# Designing a minibinder against a Sphingomonas DUF86 protein

A tryptophan is the landmark of this site on a DUF86 domain-containing protein from Sphingomonas. It lies on a helix among nonpolar side chains, with a proline-bearing loop on one side and a patch of serines and acidic residues on the other. An 80-residue minibinder meets this surface with its second and third helices.

Target sequence: MTDTEVFIGRTLARCRRVAAGAEELVPLLAGVMPFGGEDLAALNLMQRTAATAFLKRFEQLQDLIARAVRAIAGWTGVDAGSMTHRDIGDWLEKHALVSDAESWMVAVRLRNRLVHEYPIEEQEQVRRLNESWATMPLLRTITDNLGAYAEGKGLPS

Starting binder: DDDDDEEFLEELEELEESEFLDEAFKLWLKAFIASWKRYLKKLRKAGDDPEARESLREFKLNLKHSIKNYLRSVVDARLQ

The two are predicted to dock like this:
């Protein structure tokens, strides 16, 4: 098994673990989502902790999926080192792993907002949480699709 | 529009009653139906307030992307 194949298998396993971690938080958040307040401070401590963890899980999963796609594309011989997120979205669409590249770009734009500095207005963090809540199942679906794709290619999945 | 949003709720509720969904997606779907109902309640309360409607549109679009991709994945898997 090559170093690239080992990396693919480990990265896909990490995707599944982060997705499962996000799913564990669903019962804690489902009763208040989408959150209608102007500040997450209005949530109780357990909910605020779960919301912070959920945002982190979203960021991590989006990053891991991008790494997995670049590694798999590279394994097939594509020059993956230069793949932009648009290229990743196109690749996912080409292989029927998303309905269209725009689905991926939705997650990318949201992730980019999450990694920027702490928002000046509290309402932005509320919007980030609500949008991540709505988008997390897309990332889980992509994770499952990548696992099936890798398995069909004889890769570690 | 608002009629399209009500129709989408009906589609989600019909999907929840199906027996082909995996356990992880059933968890998400149940949460989504509750979320969509709260979204519709907020939309009705907002009336013609463009700022309130705009704040909910990204949530709606993201959710529709998630559902569409899941359903397509299920269909593709069953056709193989």

Every structure and binding outcome here is computed, and none is measured. Each step makes one change to the incumbent, the best design so far.

## The two contact helices

Step 1. L29V shortens a leucine in binder helix 2 that has no lasting contact with the target. True or false: compared with the incumbent, this changes binding very little.

Prediction: False; modelled binding deteriorates. Val29 makes no lasting contact either. Elsewhere a few contacts form, while binder Asn62 loses its hydrogen bond to target Thr135 and binder Glu58 leaves target Glu131. The effect seems indirect, perhaps because valine suits a helix less well.

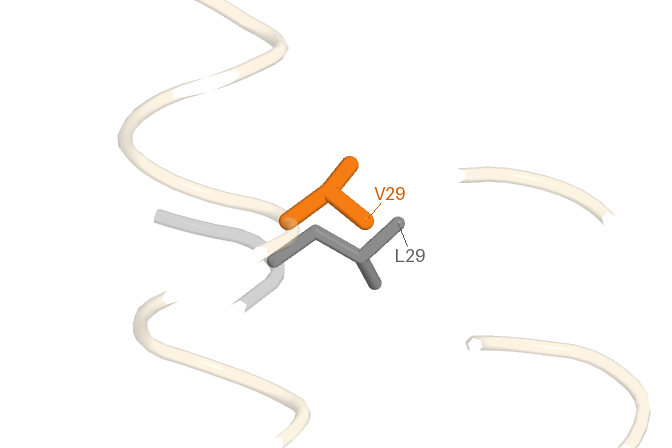
L29V, with the old side chain gray and the new one orange; target residues, blue in these close-ups, are too distant to appear here. In every panel, a dashed line is a polar contact in that particular model; the description keeps to bonds found in a majority of the models.

Step 2. Binder Ser66, in helix 3, hydrogen-bonds to the backbone of target Ala134 and Leu138 and rests against Pro137 and Leu138. How does S66F affect recognition of the target?

Prediction: Recognition suffers greatly. No reliable bound arrangement emerges. Phenylalanine lacks the hydroxyl and is probably too large for a spot so close to the target's backbone.

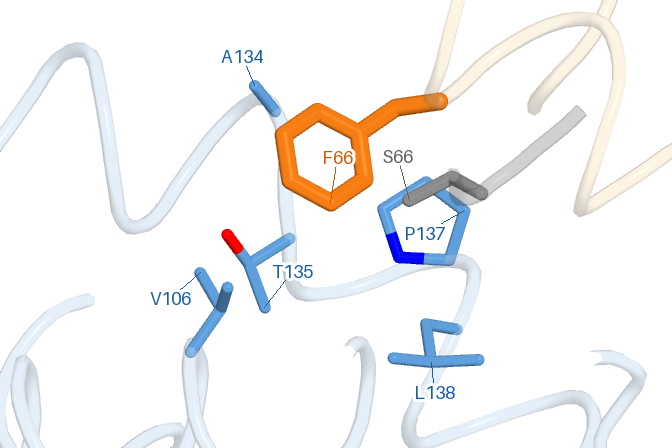
S66F beside target Val106, Ala134, Thr135, Pro137 and Leu138.

Step 3. Binder Trp28, in helix 2, lies against target Glu23, Val26, Phe54, Trp133, Met136 and Pro137. What does W28K do to binding?

Prediction: It sharply weakens the expected binding, and the binder's placement becomes uncertain. A thin, charged lysine presumably cannot replace a broad ring on this mostly nonpolar surface.

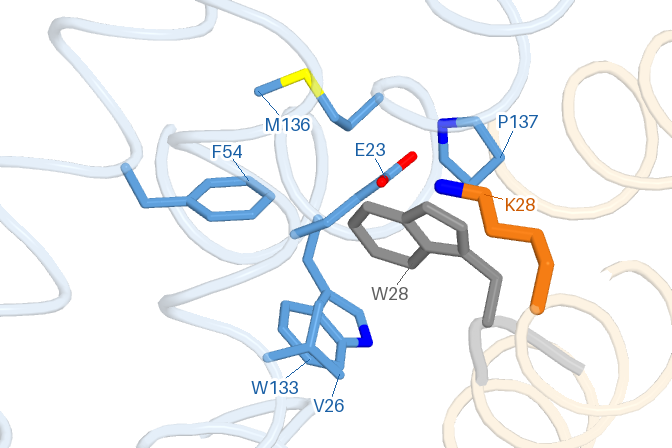
W28K overlaid on the incumbent's pose, with target Glu23, Val26, Phe54, Trp133, Met136 and Pro137.

## Helix 3 and the loop around target Ser99

Step 4. Binder Tyr70 only grazes target Thr141. True or false: Y70L changes binding very little.

Prediction: True. Leu70 settles against target Pro137, and the like charges of binder Glu58 and target Glu131 are no longer close, yet there is no clear computed gain. The tyrosine ring appears dispensable, but the incumbent stays.

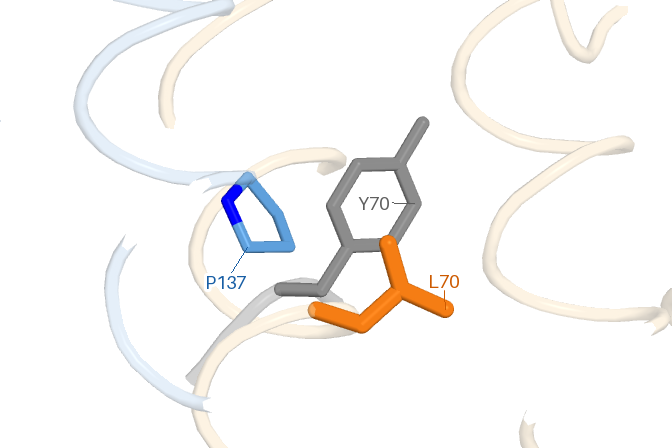
Y70L near target Pro137, with the old binder overlaid on the new pose.

Step 5. Binder Arg72 leans on target Ser99. What effect does R72K have on recognition?

Prediction: Recognition improves. Lys72 keeps the contact with target Ser99, adds one with Val98 and hydrogen-bonds to the backbone of Ala96. Both side chains are positive, so the slimmer lysine probably just fits this loop better. R72K joins the incumbent, and later steps build on it.

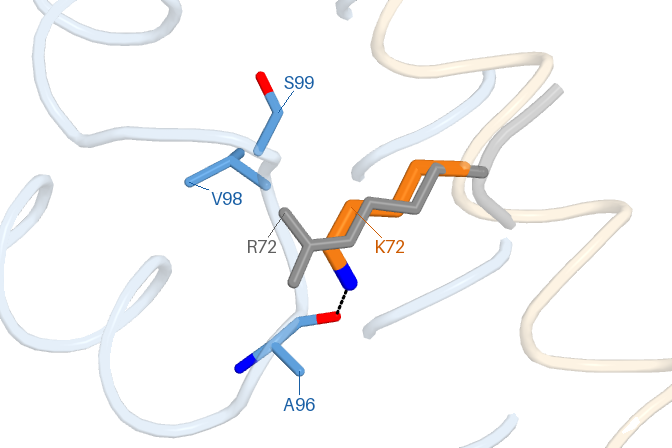
R72K beside target Ala96, Val98 and Ser99.

Step 6. Binder Asn69 hydrogen-bonds to target Ser103 and to both the backbone and side chain of Ser99, while resting on Leu138. What does N69E do to binding?

Prediction: It greatly weakens modelled binding. Glu69 retains the bonds to target Ser99 and the Leu138 contact, but loses Ser103. Small gains at binder Arg38 and Leu63 do not compensate. The longer, charged side chain seems unable to bridge the two serines.

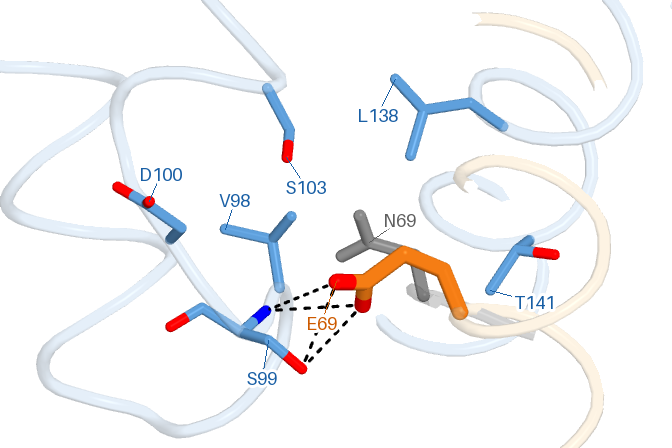
N69E among target Val98, Ser99, Asp100, Ser103, Leu138 and Thr141.

## Helix 2 and the serine patch

Step 7. Binder Phe32, one turn from Trp28, sits against target Trp133 and Pro137. True or false: F32Q changes binding very little.

Prediction: False; expected binding deteriorates severely, and no dependable complex is found. Aromatic rings pack well against tryptophan and proline, and a flexible, polar glutamine is likely a poor substitute.

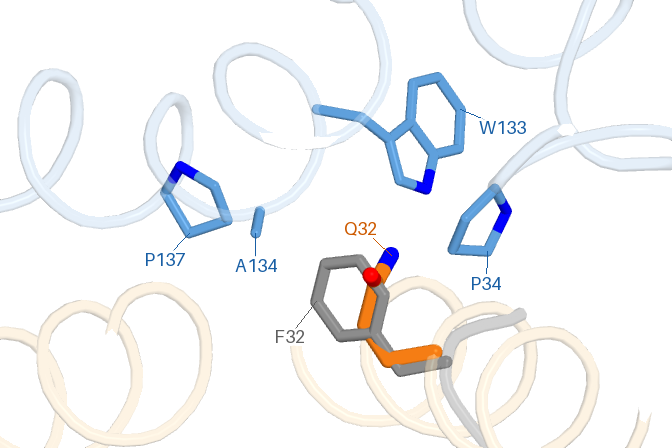
F32Q overlaid on the incumbent's pose, with target Pro34, Trp133, Ala134 and Pro137.

Step 8. Binder Ala24, in helix 2, just brushes target Glu23. How does A24G affect recognition?

Prediction: Recognition looks essentially the same. Gly24 has no persistent target contact, which suggests the alanine's methyl group contributes little. The incumbent keeps Ala24.

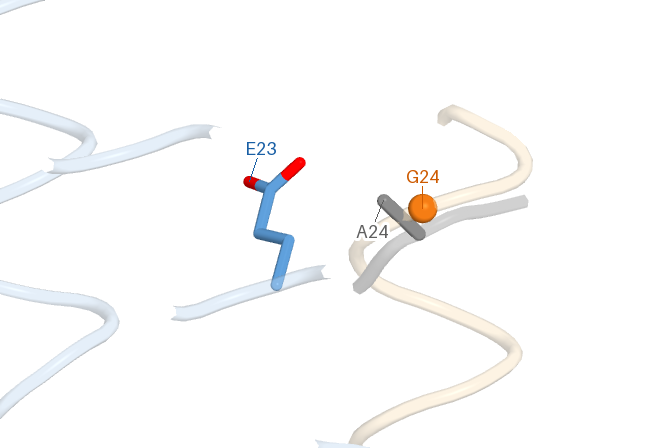
A24G near target Glu23.

Step 9. N69D swaps an amide for a carboxylate at binder Asn69, which links target Ser99 and Ser103 and touches Leu138. What does it do to binding?

Prediction: It weakens computed binding by a wide margin. Asp69 holds on to the target's Ser99 side chain and Leu138, but loses the Ser99 backbone and Ser103. Its size is nearly unchanged, which points to chemistry: an amide both donates and accepts hydrogen bonds, whereas a carboxylate only accepts.

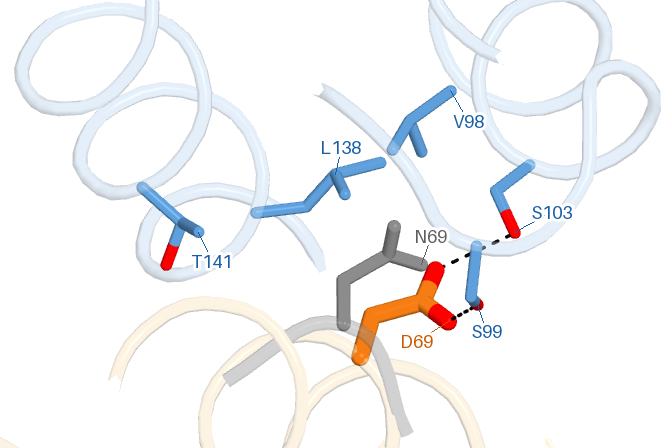
N69D among target Val98, Ser99, Ser103, Leu138 and Thr141.

Step 10. A24F puts a ring where binder Ala24 lightly meets target Glu23. True or false: this changes binding very little.

Prediction: False; modelled binding deteriorates sharply. Phe24 presses against target Glu23 and Arg140, so added contact need not help. Since glycine is tolerated, the likely problem is nonpolar bulk crowding these charged side chains.

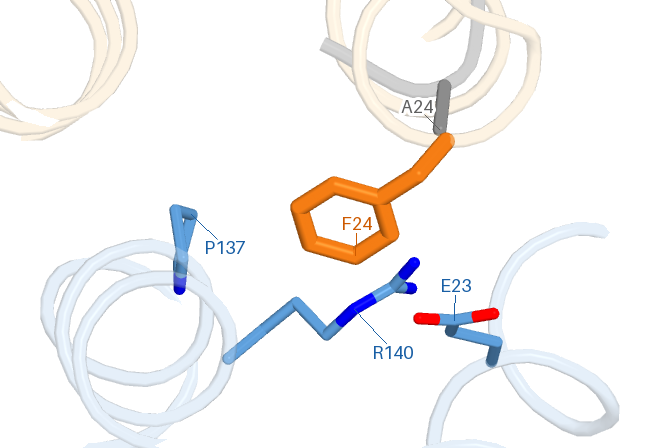
A24F beside target Glu23, Pro137 and Arg140.

## Along the face of helix 3

Step 11. N69R brings a long, positive side chain to binder Asn69's place between target Ser99, Ser103 and Leu138. How does recognition respond?

Prediction: Recognition suffers badly, with no trustworthy placement of the binder. Arginine donates hydrogen bonds readily, but is probably too long for this space. Neither sign of charge has replaced the neutral amide.

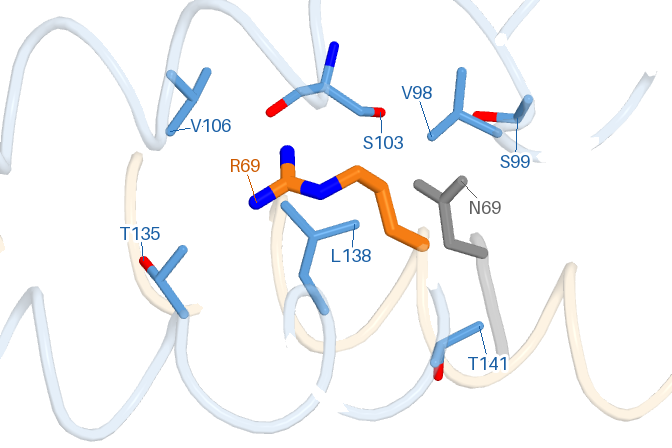
N69R overlaid on the incumbent's pose, near target Ser99, Ser103, Val106, Thr135 and Leu138.

Step 12. S66V replaces the binder serine that bonds to the backbone of target Ala134 and Leu138 and touches Pro137. What does it do to binding?

Prediction: It greatly weakens expected binding. Val66 contacts only target Ala134, and binder Phe59 comes away from target Pro34. Valine is much smaller than phenylalanine yet also fares poorly, suggesting a need for the hydroxyl, very small size, or both.

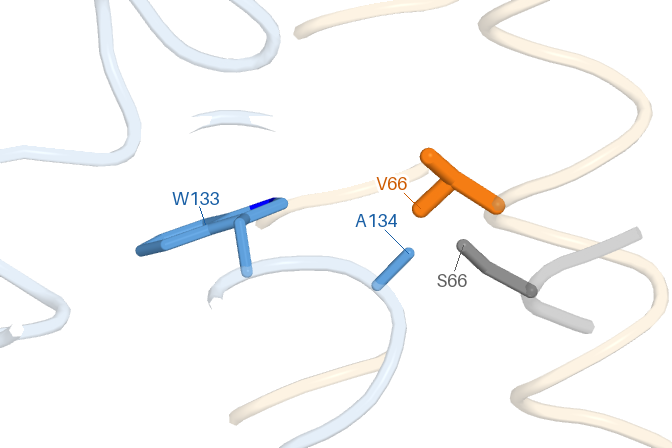
S66V near target Trp133 and Ala134, with the old binder overlaid on the new pose.

Step 13. N69Y offers a ring and hydroxyl in place of the binder amide bonded to target Ser99 and Ser103. True or false: this changes binding very little.

Prediction: False; computed binding deteriorates markedly. Tyr69 merely skims target Ser103, Val106 and Ala134, and the position's hydrogen bonds are gone. The ring likely holds its hydroxyl too far out to stand in for the amide.

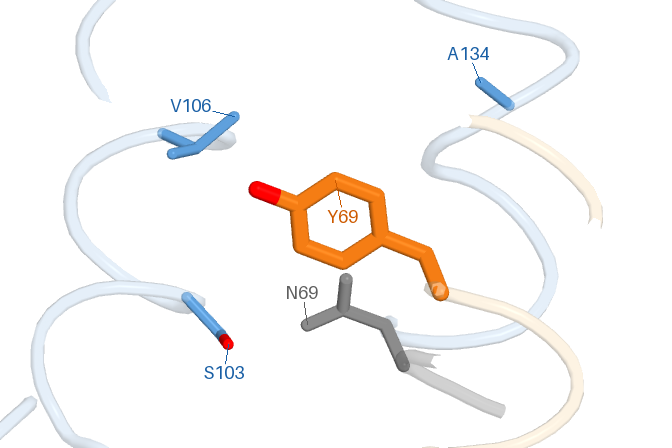
N69Y near target Ser103, Val106 and Ala134, with the old binder overlaid on the new pose.

Step 14. Binder Ser55 rests against target Arg127. What is the effect of S55D on recognition?

Prediction: Recognition suffers. Asp55 scarcely reaches target Arg127 and forms no salt bridge, although binder Leu63 moves against target Ala134. The charge may find no useful partner, and aspartate is generally unfavorable within a helix.

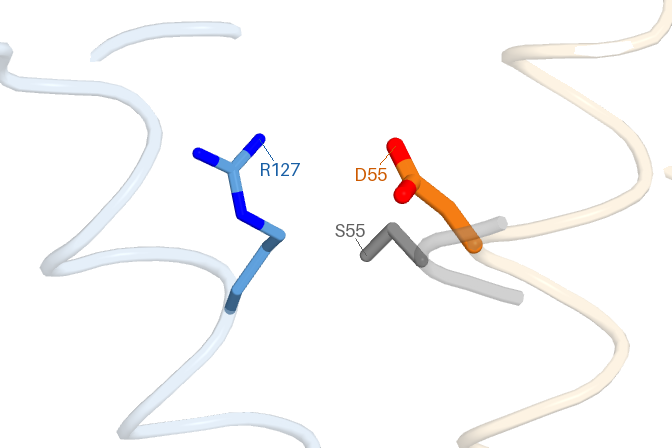
S55D beside target Arg127.

Step 15. Binder Ser73 hydrogen-bonds to target Asn145. What does S73P do to binding?

Prediction: It severely weakens modelled binding, leaving no convincing bound pose. Proline removes the hydroxyl and may also kink the helix carrying binder Asn69 and Lys72, so the lost bond alone cannot be blamed.

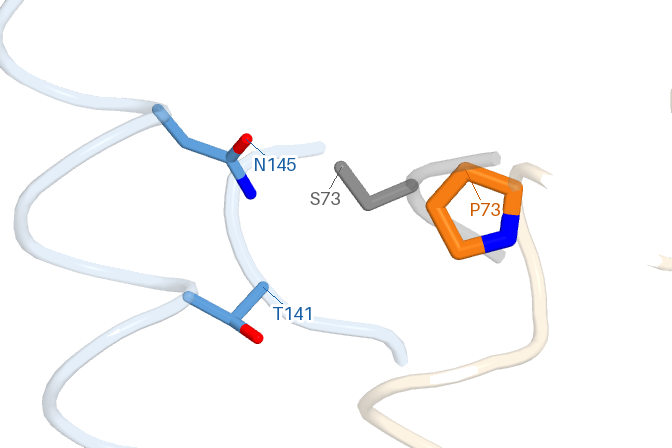
S73P near target Thr141 and Asn145.

Step 16. N69T puts a short, neutral, polar residue where binder Asn69 joins target Ser99 and Ser103. True or false: this changes binding very little.

Prediction: False; expected binding deteriorates greatly. Thr69 keeps both bonds to target Ser99 and nestles against Val98, Leu138 and Thr141, but misses Ser103. No replacement tried here shows that bond, which suggests that spanning both serines is what asparagine provides.

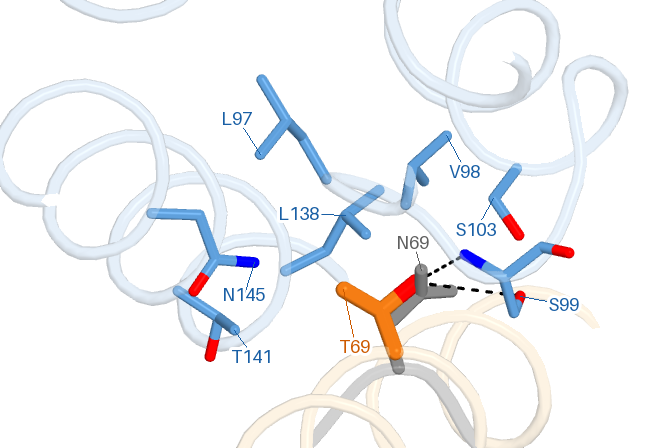
N69T among target Val98, Ser99, Ser103, Leu138, Thr141 and Asn145.

Step 17. Binder Leu63 makes only glancing contact with target Ala134. How does L63M affect recognition?

Prediction: Recognition improves greatly. Met63 touches target Ala134 just as lightly, so its direct contacts do not explain the gain. The flexible methionine might help the binder's helices settle together. L63M joins the incumbent.

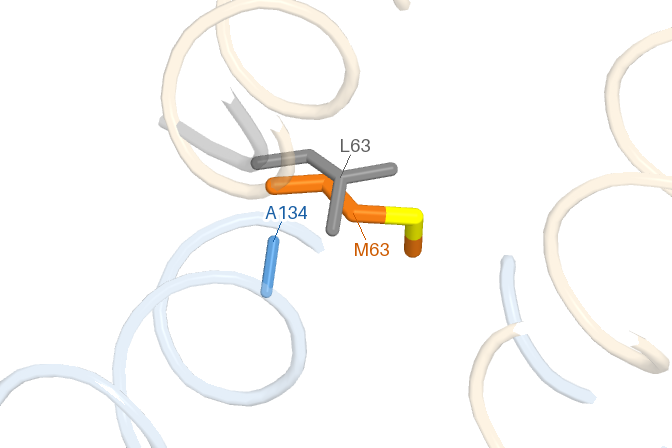
L63M near target Ala134.

## The whole interface

The best design carries R72K and L63M and is predicted to bind far better than the start, with a confidently modelled interface.

Final binder: DDDDDEEFLEELEELEESEFLDEAFKLWLKAFIASWKRYLKKLRKAGDDPEARESLREFKLNMKHSIKNYLKSVVDARLQ

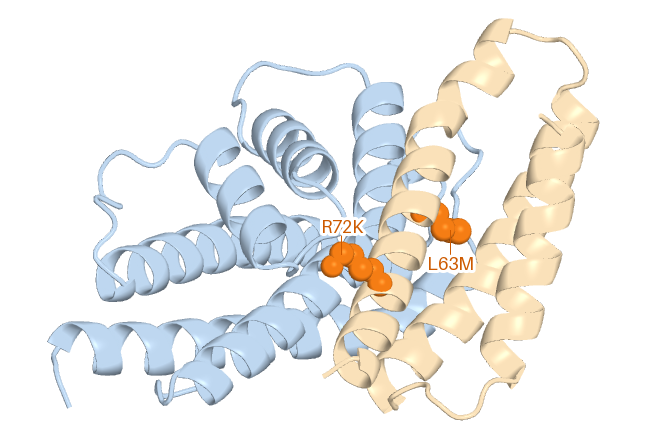
The final complex, with the target pale blue, the binder pale orange and the side chains changed by R72K and L63M as orange spheres.

The predictions favor aromatic side chains on the nonpolar patch around target Trp133 and Pro137, supplied by binder Trp28 and Phe32. On helix 3 they favor compact, neutral hydrogen bonders: binder Ser66 against the backbone of target Ala134 and Leu138, and binder Asn69 between target Ser99 and Ser103.

In the final model, binder Ser35, Arg38 and Phe59 also hold the loop around target Pro34, binder Asn62 and His65 bond to target Thr135 and Ser103, and binder Lys68 pairs with target Asp100. No step tests these positions.

The predictions also prefer lysine at binder position 72, methionine at 63 and a small residue at 24, while 70 accepts tyrosine or leucine. They argue against polar replacements at 28 and 32, larger nonpolar residues at 66, all the tested substitutes for Asn69, phenylalanine at 24, valine at 29, aspartate at 55 and proline at 73.